# Shaping a minibinder against a plant dipeptidyl-peptidase-like protein

Target sequence: MVEMESVTVVTTDGVKLSTRIFKPVDLATDYVVVLVHPFTVLGGFQGLLRGIATGLAERGFRAVTFDMRGAGRSSGRPSLTGFPEIQDVVAVCKWITDTLSPVGIVLVGSSAVVDPMNALESGKPFLM

Starting binder: MLKFTPASFVQFDDDDDGPVRFFVAVFEVDGKPIEFEKEESFFVYVKDEEELIDVIIEVIKAVQ

Modelled complex:
């Protein structure tokens, strides 16, 4: 059985992010997995990630999902560029660090969107 | 300070008929403000949720 806790994370620009923490019965690691839905303008919201989040929690891994601005139960409005949504990801990761004290975060996001992360610096895959 | 590494992407390589691409990045927290240190980031192509879960678990095993 996977327990889920709901919290509200507020961004520096005042957006209220509906955030869910999927908790394992027995914790296997001090890493937290953050799952980012596809951009809201493409129909994304955190409900799309529930299967992955519950699957991770069943295996002993804390998983966090959230609705970006304008998605699901979060406030604000979606952008067309995705740059404001980066602040959503930053806010959630900072909240996790401050509140859950993990040794690290594994950030996982769909890259099926047209303009996923101009503000994320281009990186080359090391492990494929 | 938390800094995301931009991922390179191919906007046109994956309609509904191919594997879905996911960006994966690892950030270490050491009691200081979050920064990108010698972290690893990559893309992975998976056909379903189970494959993605397996990749995430393997990543965690590799870094812990």
């Amino acid at each position: 059985m996977v327990e889920m806790e709901s919290v509200t994370v507020v961004t520096t620009d005042g957006v209220k992010l509906s955030t869910r923490i999927f908790k394992p019965v027995d914790l296997a690691t001090d890493y937290v997995v953050v799952l980012v839905h596809p951009f809201t303008v493409l129909g994304g919201f955190q409900g799309l990630l529930r299967g992955i989040a519950t699957g991770l929690a069943e295996r002993g891994f804390r998983a966090v999902t959230f609705d970006m601005r304008g998605a699901g139960r979060s406030s604000g409005r979606p952008s067309l560029t995705g740059f404001p949504e980066i602040q959503d990801v930053v806010a959630v990761c900072k909240w996790i660090t401050d509140t859950l004290s993990p040794v690290g975060i594994v950030l996982v996001g769909s890259s099926a969107v047209v303009d996923p992360m101009n503000a994320l610096e281009s990186g080359k895959p090391f492990l494929m | 300070m938390l800094k995301f590494t931009p991922a390179s992407f191919v906007q046109f390589d994956d309609d509904d008929d191919g594997p879905v691409r996911f960006f994966v990045a690892v950030f270490e927290v050491d009691g200081k403000p979050i920064e990108f240190e010698k972290e690893e980031s990559f893309f992975v192509y998976v056909k379903d949720e189970e494959e993605l879960i397996d990749v995430i678990i393997e990543v965690i095993k590799a870094v812990q």

The target is a Xaa-Pro dipeptidyl-peptidase-like domain-containing protein from a flowering plant, possibly just one domain of it. The 64-residue binder pairs its first strand with the target's backbone along Ile105, Leu107 and Gly109. Its helix lies against a largely hydrophobic target surface formed by Tyr31, Val33, Ile52, Leu56 and Phe61, with Arg59 alongside.

Every structure here is computed, and every verdict on binding comes from a predicted score for the interface, not a measurement. Each step makes substitutions in the incumbent, the best binder so far.

## 1. What does Ile57→Val do?

Prediction: Binding is essentially unchanged. In the binder's helix, isoleucine packs against target Arg59 and Phe61, while the shorter valine reaches only Phe61. The Arg59 contact appears dispensable, and Ile57 stays for now.

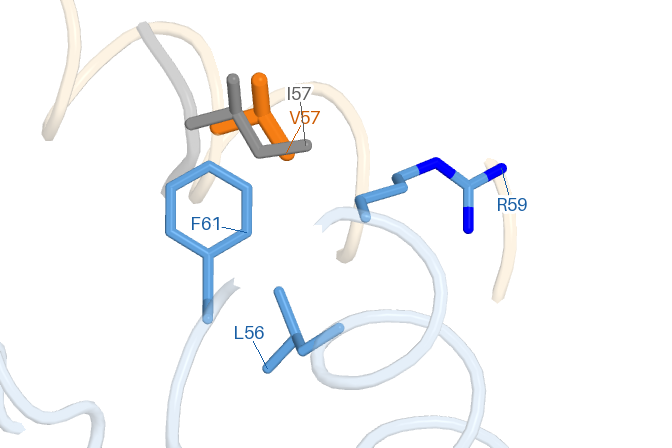
Ile57→Val near target Leu56, Arg59 and Phe61, with the old side chain gray, the new one orange and target residues blue. Each close-up shows one of several predicted models, with close polar atoms joined by dashes; a bond that most other predictions lack is treated as absent in the text.

## 2. How does Ala25→Arg fare?

Prediction: It scores level with the incumbent. This strand position keeps its backbone hydrogen bond to target Leu107, which needs no particular side chain. Arginine also reaches target Met117, to no evident benefit, and is not adopted.

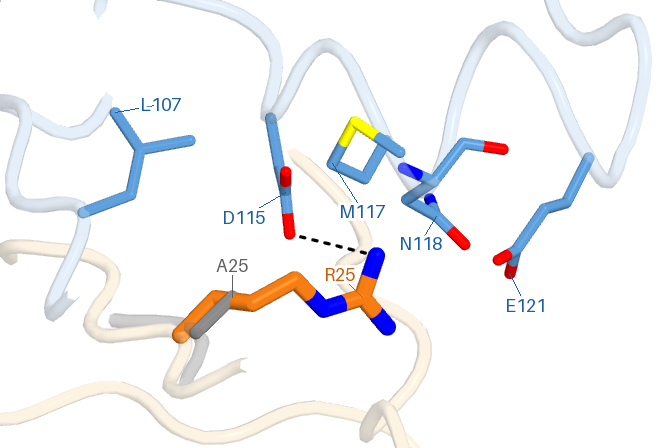
Ala25→Arg near target Leu107, Met117 and Glu121.

## 3. What follows from Phe4→Leu?

Prediction: No real change in binding. The loop phenylalanine only grazes target Cys93 and Glu121, whereas leucine settles against hydrophobic Ile86, Val89 and Leu107. Binder Phe9 and Val24 lose packing as the pose moves, perhaps offsetting that gain. Phe4 remains.

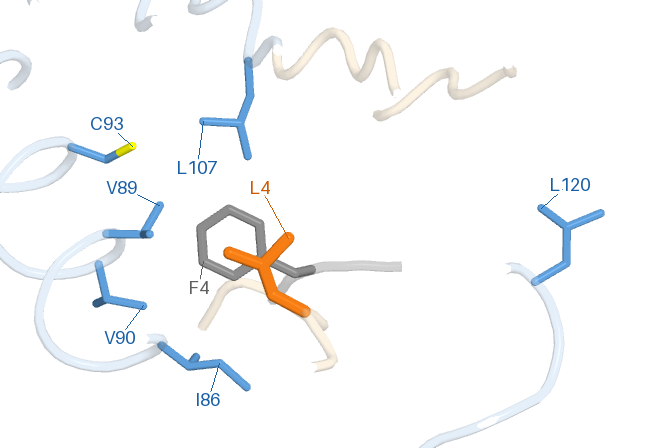
Phe4→Leu near target Ile86, Val89 and Leu107.

## 4. Does Ile56→Leu make a difference?

Prediction: Binding is about the same. Leucine moves the branch point of this helix side chain, keeping target Leu56 and Val108 but losing Val33. Either hydrophobic shape seems acceptable, and the incumbent stands.

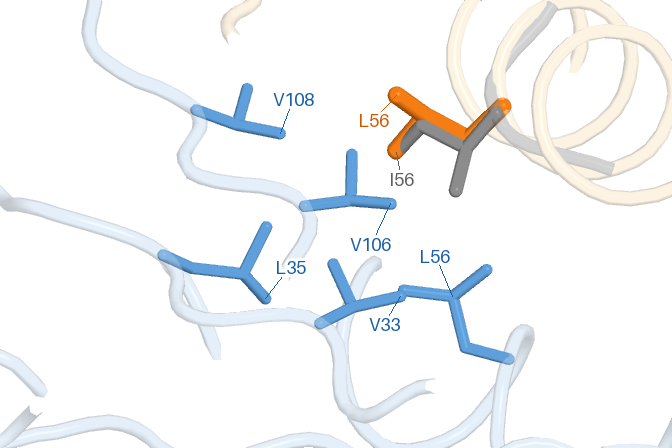
Ile56→Leu near target Val33, Leu56 and Val108.

## 5. What about Ala25→Gln, Phe27→Ile and Glu39→Ala together?

Prediction: Binding is improved, and all three carry forward. Both strand positions keep their backbone bonds, while residue 27 moves its packing from target Leu107 to Ile105. Loop residue 39 has no lasting contact in either form. Elsewhere, binder Val29 gains target Ile105, and binder Phe36 gains Val90 and Cys93. This hydrophobic repacking may help, but no single substitution can be credited.

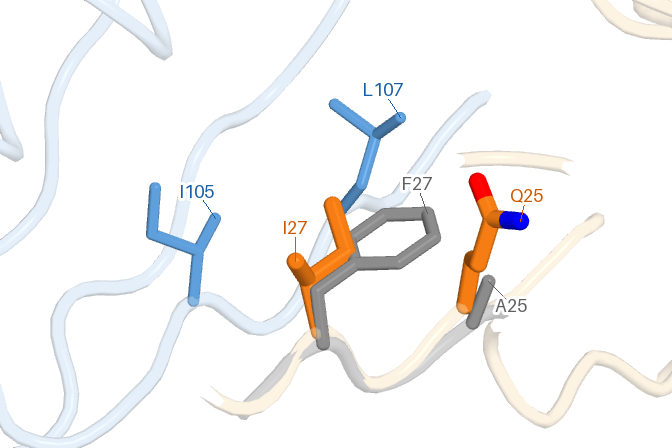
Phe27→Ile and Ala25→Gln beside target Ile105 and Leu107.

## 6. How does Ile57→Gly compare?

Prediction: It scores above the incumbent and replaces it. Glycine gives up the packing on target Arg59 and only brushes Phe61, but binder Asp54 now forms a salt bridge with Arg59. Glycine usually costs helix stability; here, removing the side chain may allow a charge pairing that merely shortening it to valine does not.

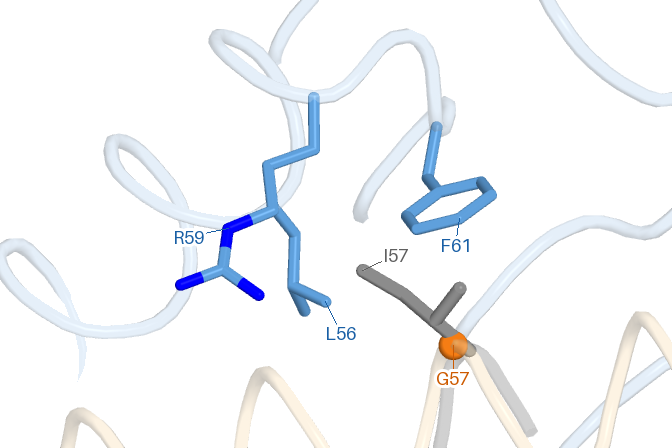
Ile57→Gly near target Leu56, Arg59 and Phe61.

## 7. What happens with Gln64→His?

Prediction: Binding is reduced, so Gln64 stays. At the binder's C-terminus, both residues hydrogen-bond to target Thr29 and rest against Tyr31. The pose moves, but the contacts do not explain the drop.

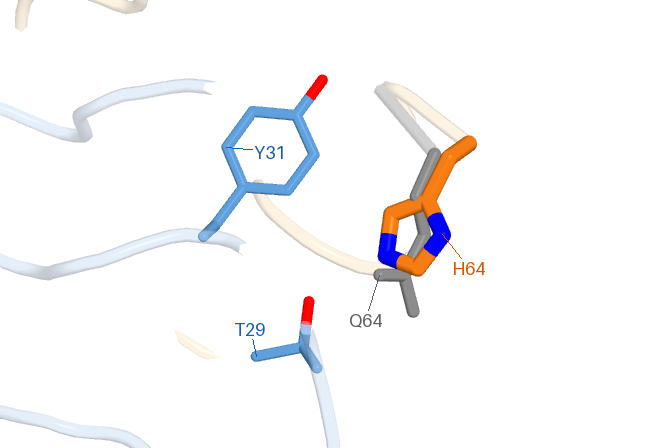
Gln64→His beside target Thr29 and Tyr31.

## 8. Where do Phe9→Val, Phe23→Asn, Phe36→Pro and Glu49→Asp lead?

Prediction: The variant scores below the incumbent and is dropped. Loop residue 9 switches from target Pro38 to Phe39, and loop residue 36 from Val90 and Cys93 to Met117. Strand residue 23 keeps its backbone bond to target Gly109 but loses Val113, while helix residue 49 stays on Ile52. Binder Glu28 also lets go of target Tyr31. Shedding three aromatic rings may be costly, though the effects cannot be separated.

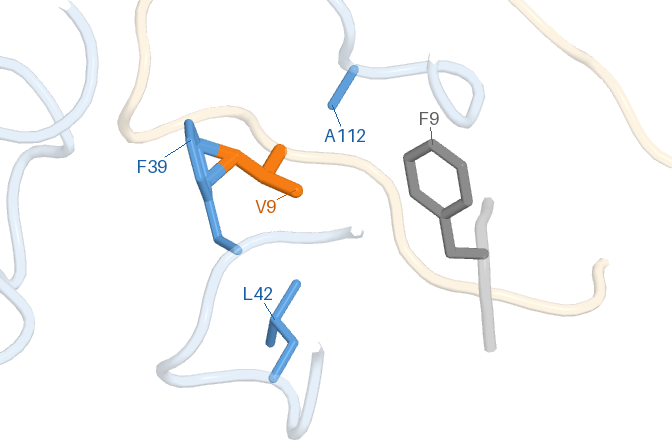
Phe9→Val near target Phe39, Leu42 and Ala112, with the old binder laid onto the new pose.

## 9. What comes of Leu2→Gln, Gln25→Phe, Glu49→Val and Leu52→Ile?

Prediction: Binding is greatly reduced, and the set is discarded. In the incumbent, loop residue Leu2 packs against target Val89 and Leu107, strand residue Gln25 bonds to Leu107's backbone, and both helix residues touch target Ile52. The variant cannot be placed reliably on the target, so there are no new contacts to identify a cause.

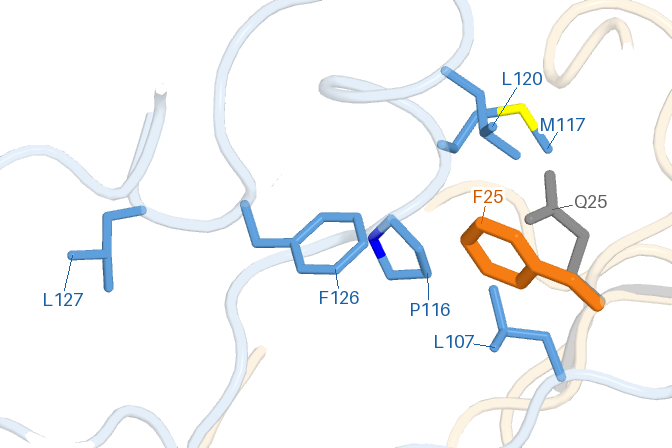
Gln25→Phe near target Leu107, Met117 and Phe126.

## 10. What is the effect of Ile60→Pro?

Prediction: It scores far below the incumbent. Ile60 packs against target Thr29, Tyr31, Phe61 and Val106; proline keeps only the aromatic pair, and binder Gln64 loses its hold on Thr29 and Tyr31. Lacking a backbone amide hydrogen, proline probably distorts the end of the helix. Ile60 is retained.

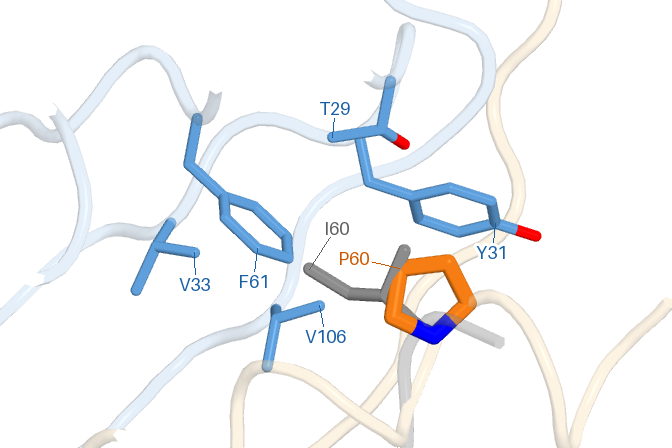
Ile60→Pro near target Thr29, Tyr31, Phe61 and Val106.

## 11. Does Val63→Ala matter?

Prediction: Binding is effectively unchanged. Near the end of the helix, alanine still touches target Tyr31 and adds a hydrogen bond through its backbone. Valine's extra bulk seems unnecessary, but the incumbent stands.

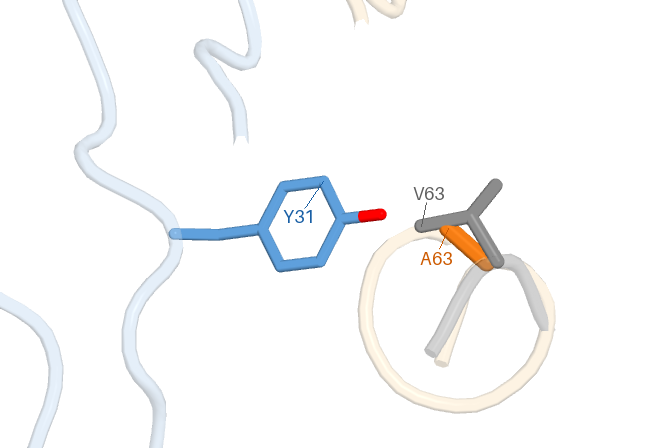
Val63→Ala beside target Tyr31.

## 12. What does Pro33→Arg bring?

Prediction: Binding is improved, giving a new incumbent. Neither loop residue holds a contact with the target. In the shifted pose, binder Val29 gains packing on target Pro102 and Val103, binder Ile27 trades Ile105 for Leu107, and binder Asp30 loses its backbone bond to Val103. The benefit is presumably indirect, perhaps from freeing the loop of proline's constraint.

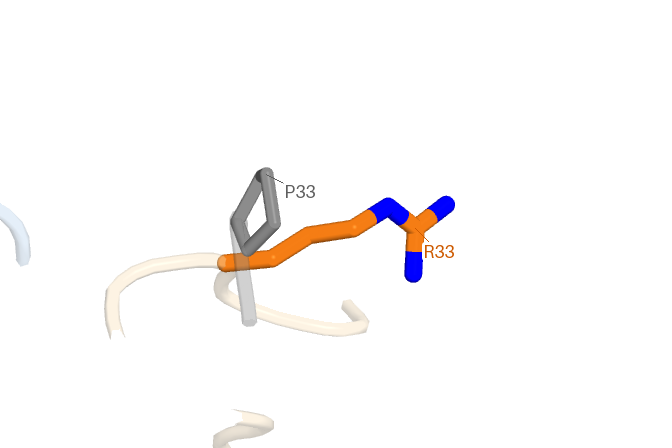
Pro33→Arg, with no target residue close enough to be drawn.

## 13. How does Arg21→Pro turn out?

Prediction: It ties, roughly, with the incumbent. In this pose the strand's Arg21 only skims target Ser110 and Ser111, and proline makes no lasting contact. There seems little to lose here, and Arg21 stays.

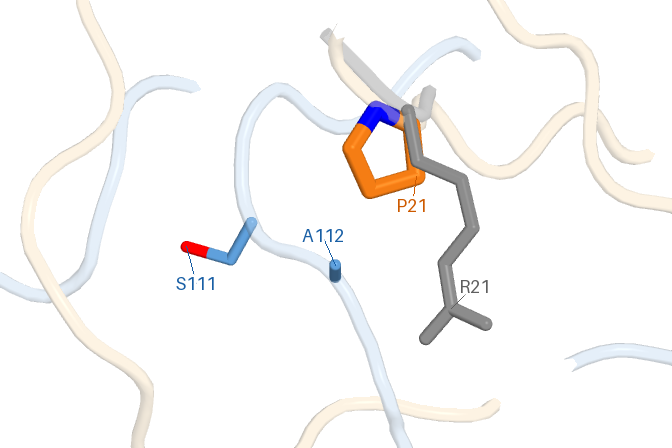
Arg21→Pro near target Ser111 and Ala112.

## 14. What if Phe36→Val, Ser41→Asn, Glu49→Asp and Val63→Ala are combined?

Prediction: Binding is sharply reduced, and none is kept. Loop residue 36 leaves target Val90 for Glu121, a poorer partner for a hydrophobic group, and binder Ile34 loses target Cys93 and Lys94. Residue 41, in the second strand, stays clear of the target, while residues 49 and 63 still touch Ile52 and Tyr31. The lost loop packing may matter, but no substitution is isolated as the cause.

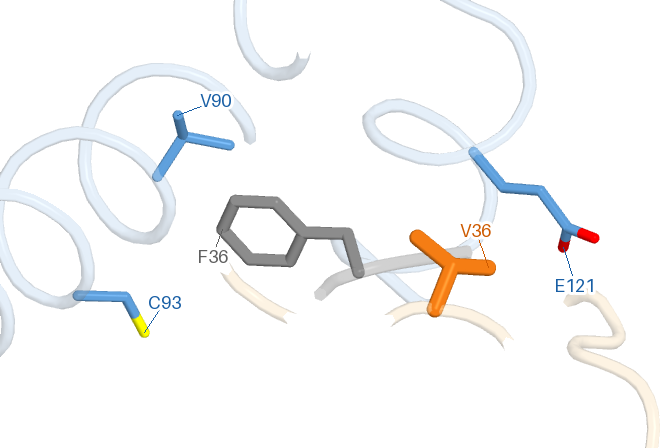
Phe36→Val near target Val90, Cys93 and Glu121.

## 15. How do Phe9→Tyr, Phe23→Trp, Glu37→Asn and Leu52→Val perform?

Prediction: Together they score far below the incumbent and are rejected. Tryptophan keeps the strand's bond to target Gly109 and packs widely, including against Val36, Leu107, Phe126 and Leu127. Loop residue 9 loses target Leu42, loop residue 37 remains out of contact, and helix residue 52 still meets target Ile52. The contacts leave so large a fall unexplained; broader packing alone does not ensure a better prediction.

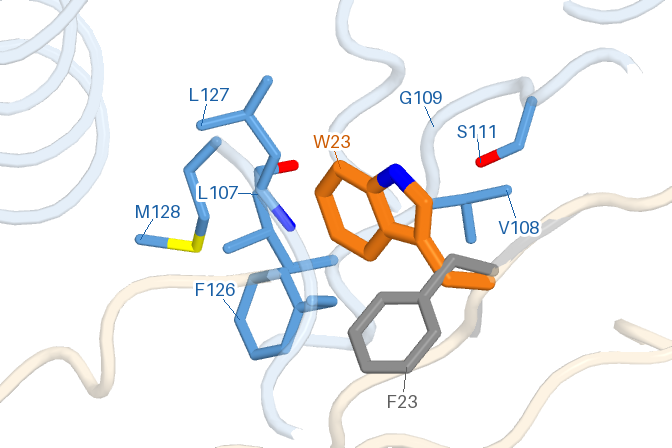
Phe23→Trp near target Leu107, Gly109, Phe126 and Leu127.

## 16. What results from Met1→Gln, Phe22→Tyr, Ile34→Leu and Phe36→Val?

Prediction: Binding is improved, and all four enter the incumbent. Residue 1 remains free of the target, and the strand's tyrosine preserves the ring packing on target Val108 and Ser110. Loop residue 34 keeps target Cys93 and Thr97 and exchanges Lys94 for hydrophobic Ile105, a plausible match for leucine. Binder Ile60 regains target Val106. Credit cannot be divided, but Val36, now out of contact, shows that the ring at 36 is dispensable in this setting.

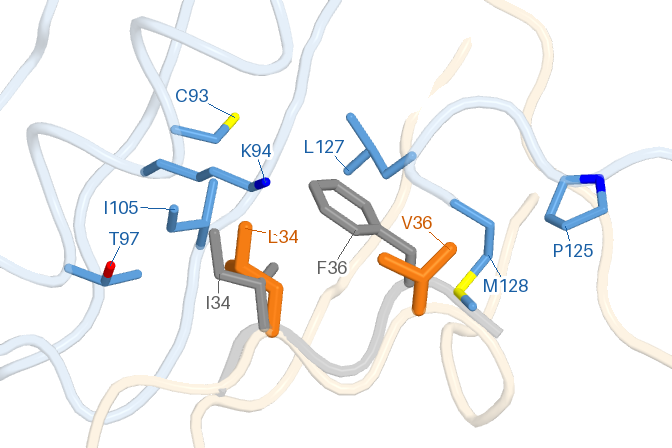
Ile34→Leu and Phe36→Val near target Cys93, Lys94, Thr97 and Ile105.

## 17. What does Phe4→Leu do in this background?

Prediction: Binding is again about unchanged. Phe4 now packs against target Leu107, while leucine finds no stable partner. This loop contact seems to contribute little, and Phe4 remains.

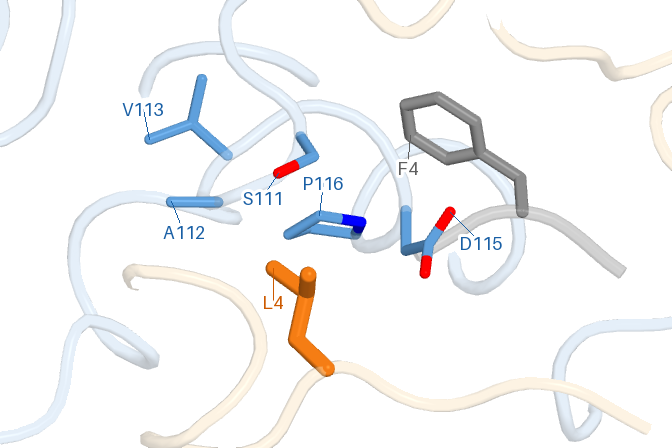
Phe4→Leu near target Ser111, Ala112 and Val113, with the old binder laid onto the new pose.

## 18. What about Gln1→Ser, Phe4→Tyr, Gln11→His and Val29→Ile?

Prediction: The variant scores about even with the incumbent and is not adopted. All four lie in loops. Residue 1 stays unengaged, residue 4 loses target Leu107, and residue 11 loses its faint touch on Ser110 and Ala112. Ile29 keeps valine's contacts and adds target Ile105, but binder Leu34 loses Ile105 and Thr97, so the changes may cancel.

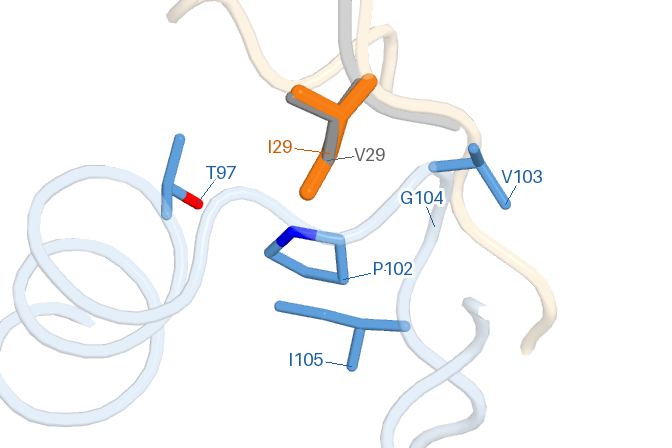
Val29→Ile near target Thr97, Pro102, Val103 and Ile105.

## What does this target want from a binder?

The best design comes from step 16, carries the substitutions of steps 5, 6, 12 and 16, and scores far above the start, with a confidently predicted interface.

Final binder: QLKFTPASFVQFDDDDDGPVRYFVQVIEVDGKRLEVEKAESFFVYVKDEEELIDVIGEVIKAVQ

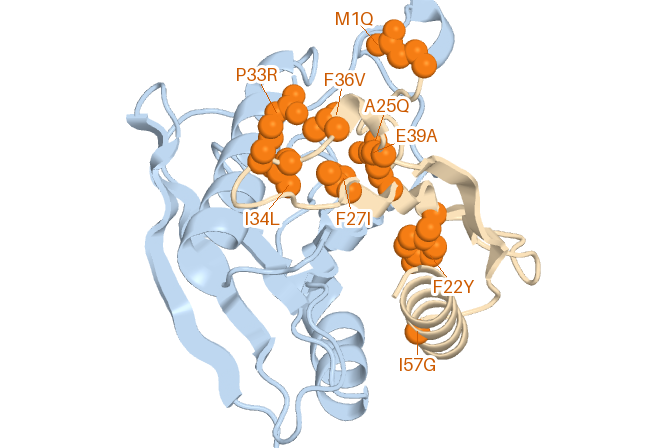
The final complex, with the target pale blue, the binder pale orange and side chains that differ from the start as orange spheres.

The predictions favor a strand whose positions 21, 23, 25 and 27 pair backbones with target Ser111, Gly109, Leu107 and Ile105. Around it, the best design places an aromatic ring at 22 against target Val108, and medium-sized aliphatic side chains at 29 and 34 near target Thr97.

They also favor an unbroken helix with hydrophobic residues at 52, 53, 56 and 60 covering target Ile52, Leu56, Val33 and Phe61. Glycine at 57 is preferred, with acidic binder Glu50 and Asp54 pairing with target Arg59. Binder Glu28 and Gln64 add hydrogen bonds to target Tyr31 and Thr29.

Positions 4 and 63 tolerate the smaller residues tried alone, and arginine outscores proline at 33. The clearest things to avoid are proline at 60 and, less severely, histidine at 64. Substitutions at 9, 23, 49 and 52 appear only in lower-scoring combinations, so they call for caution without individual blame.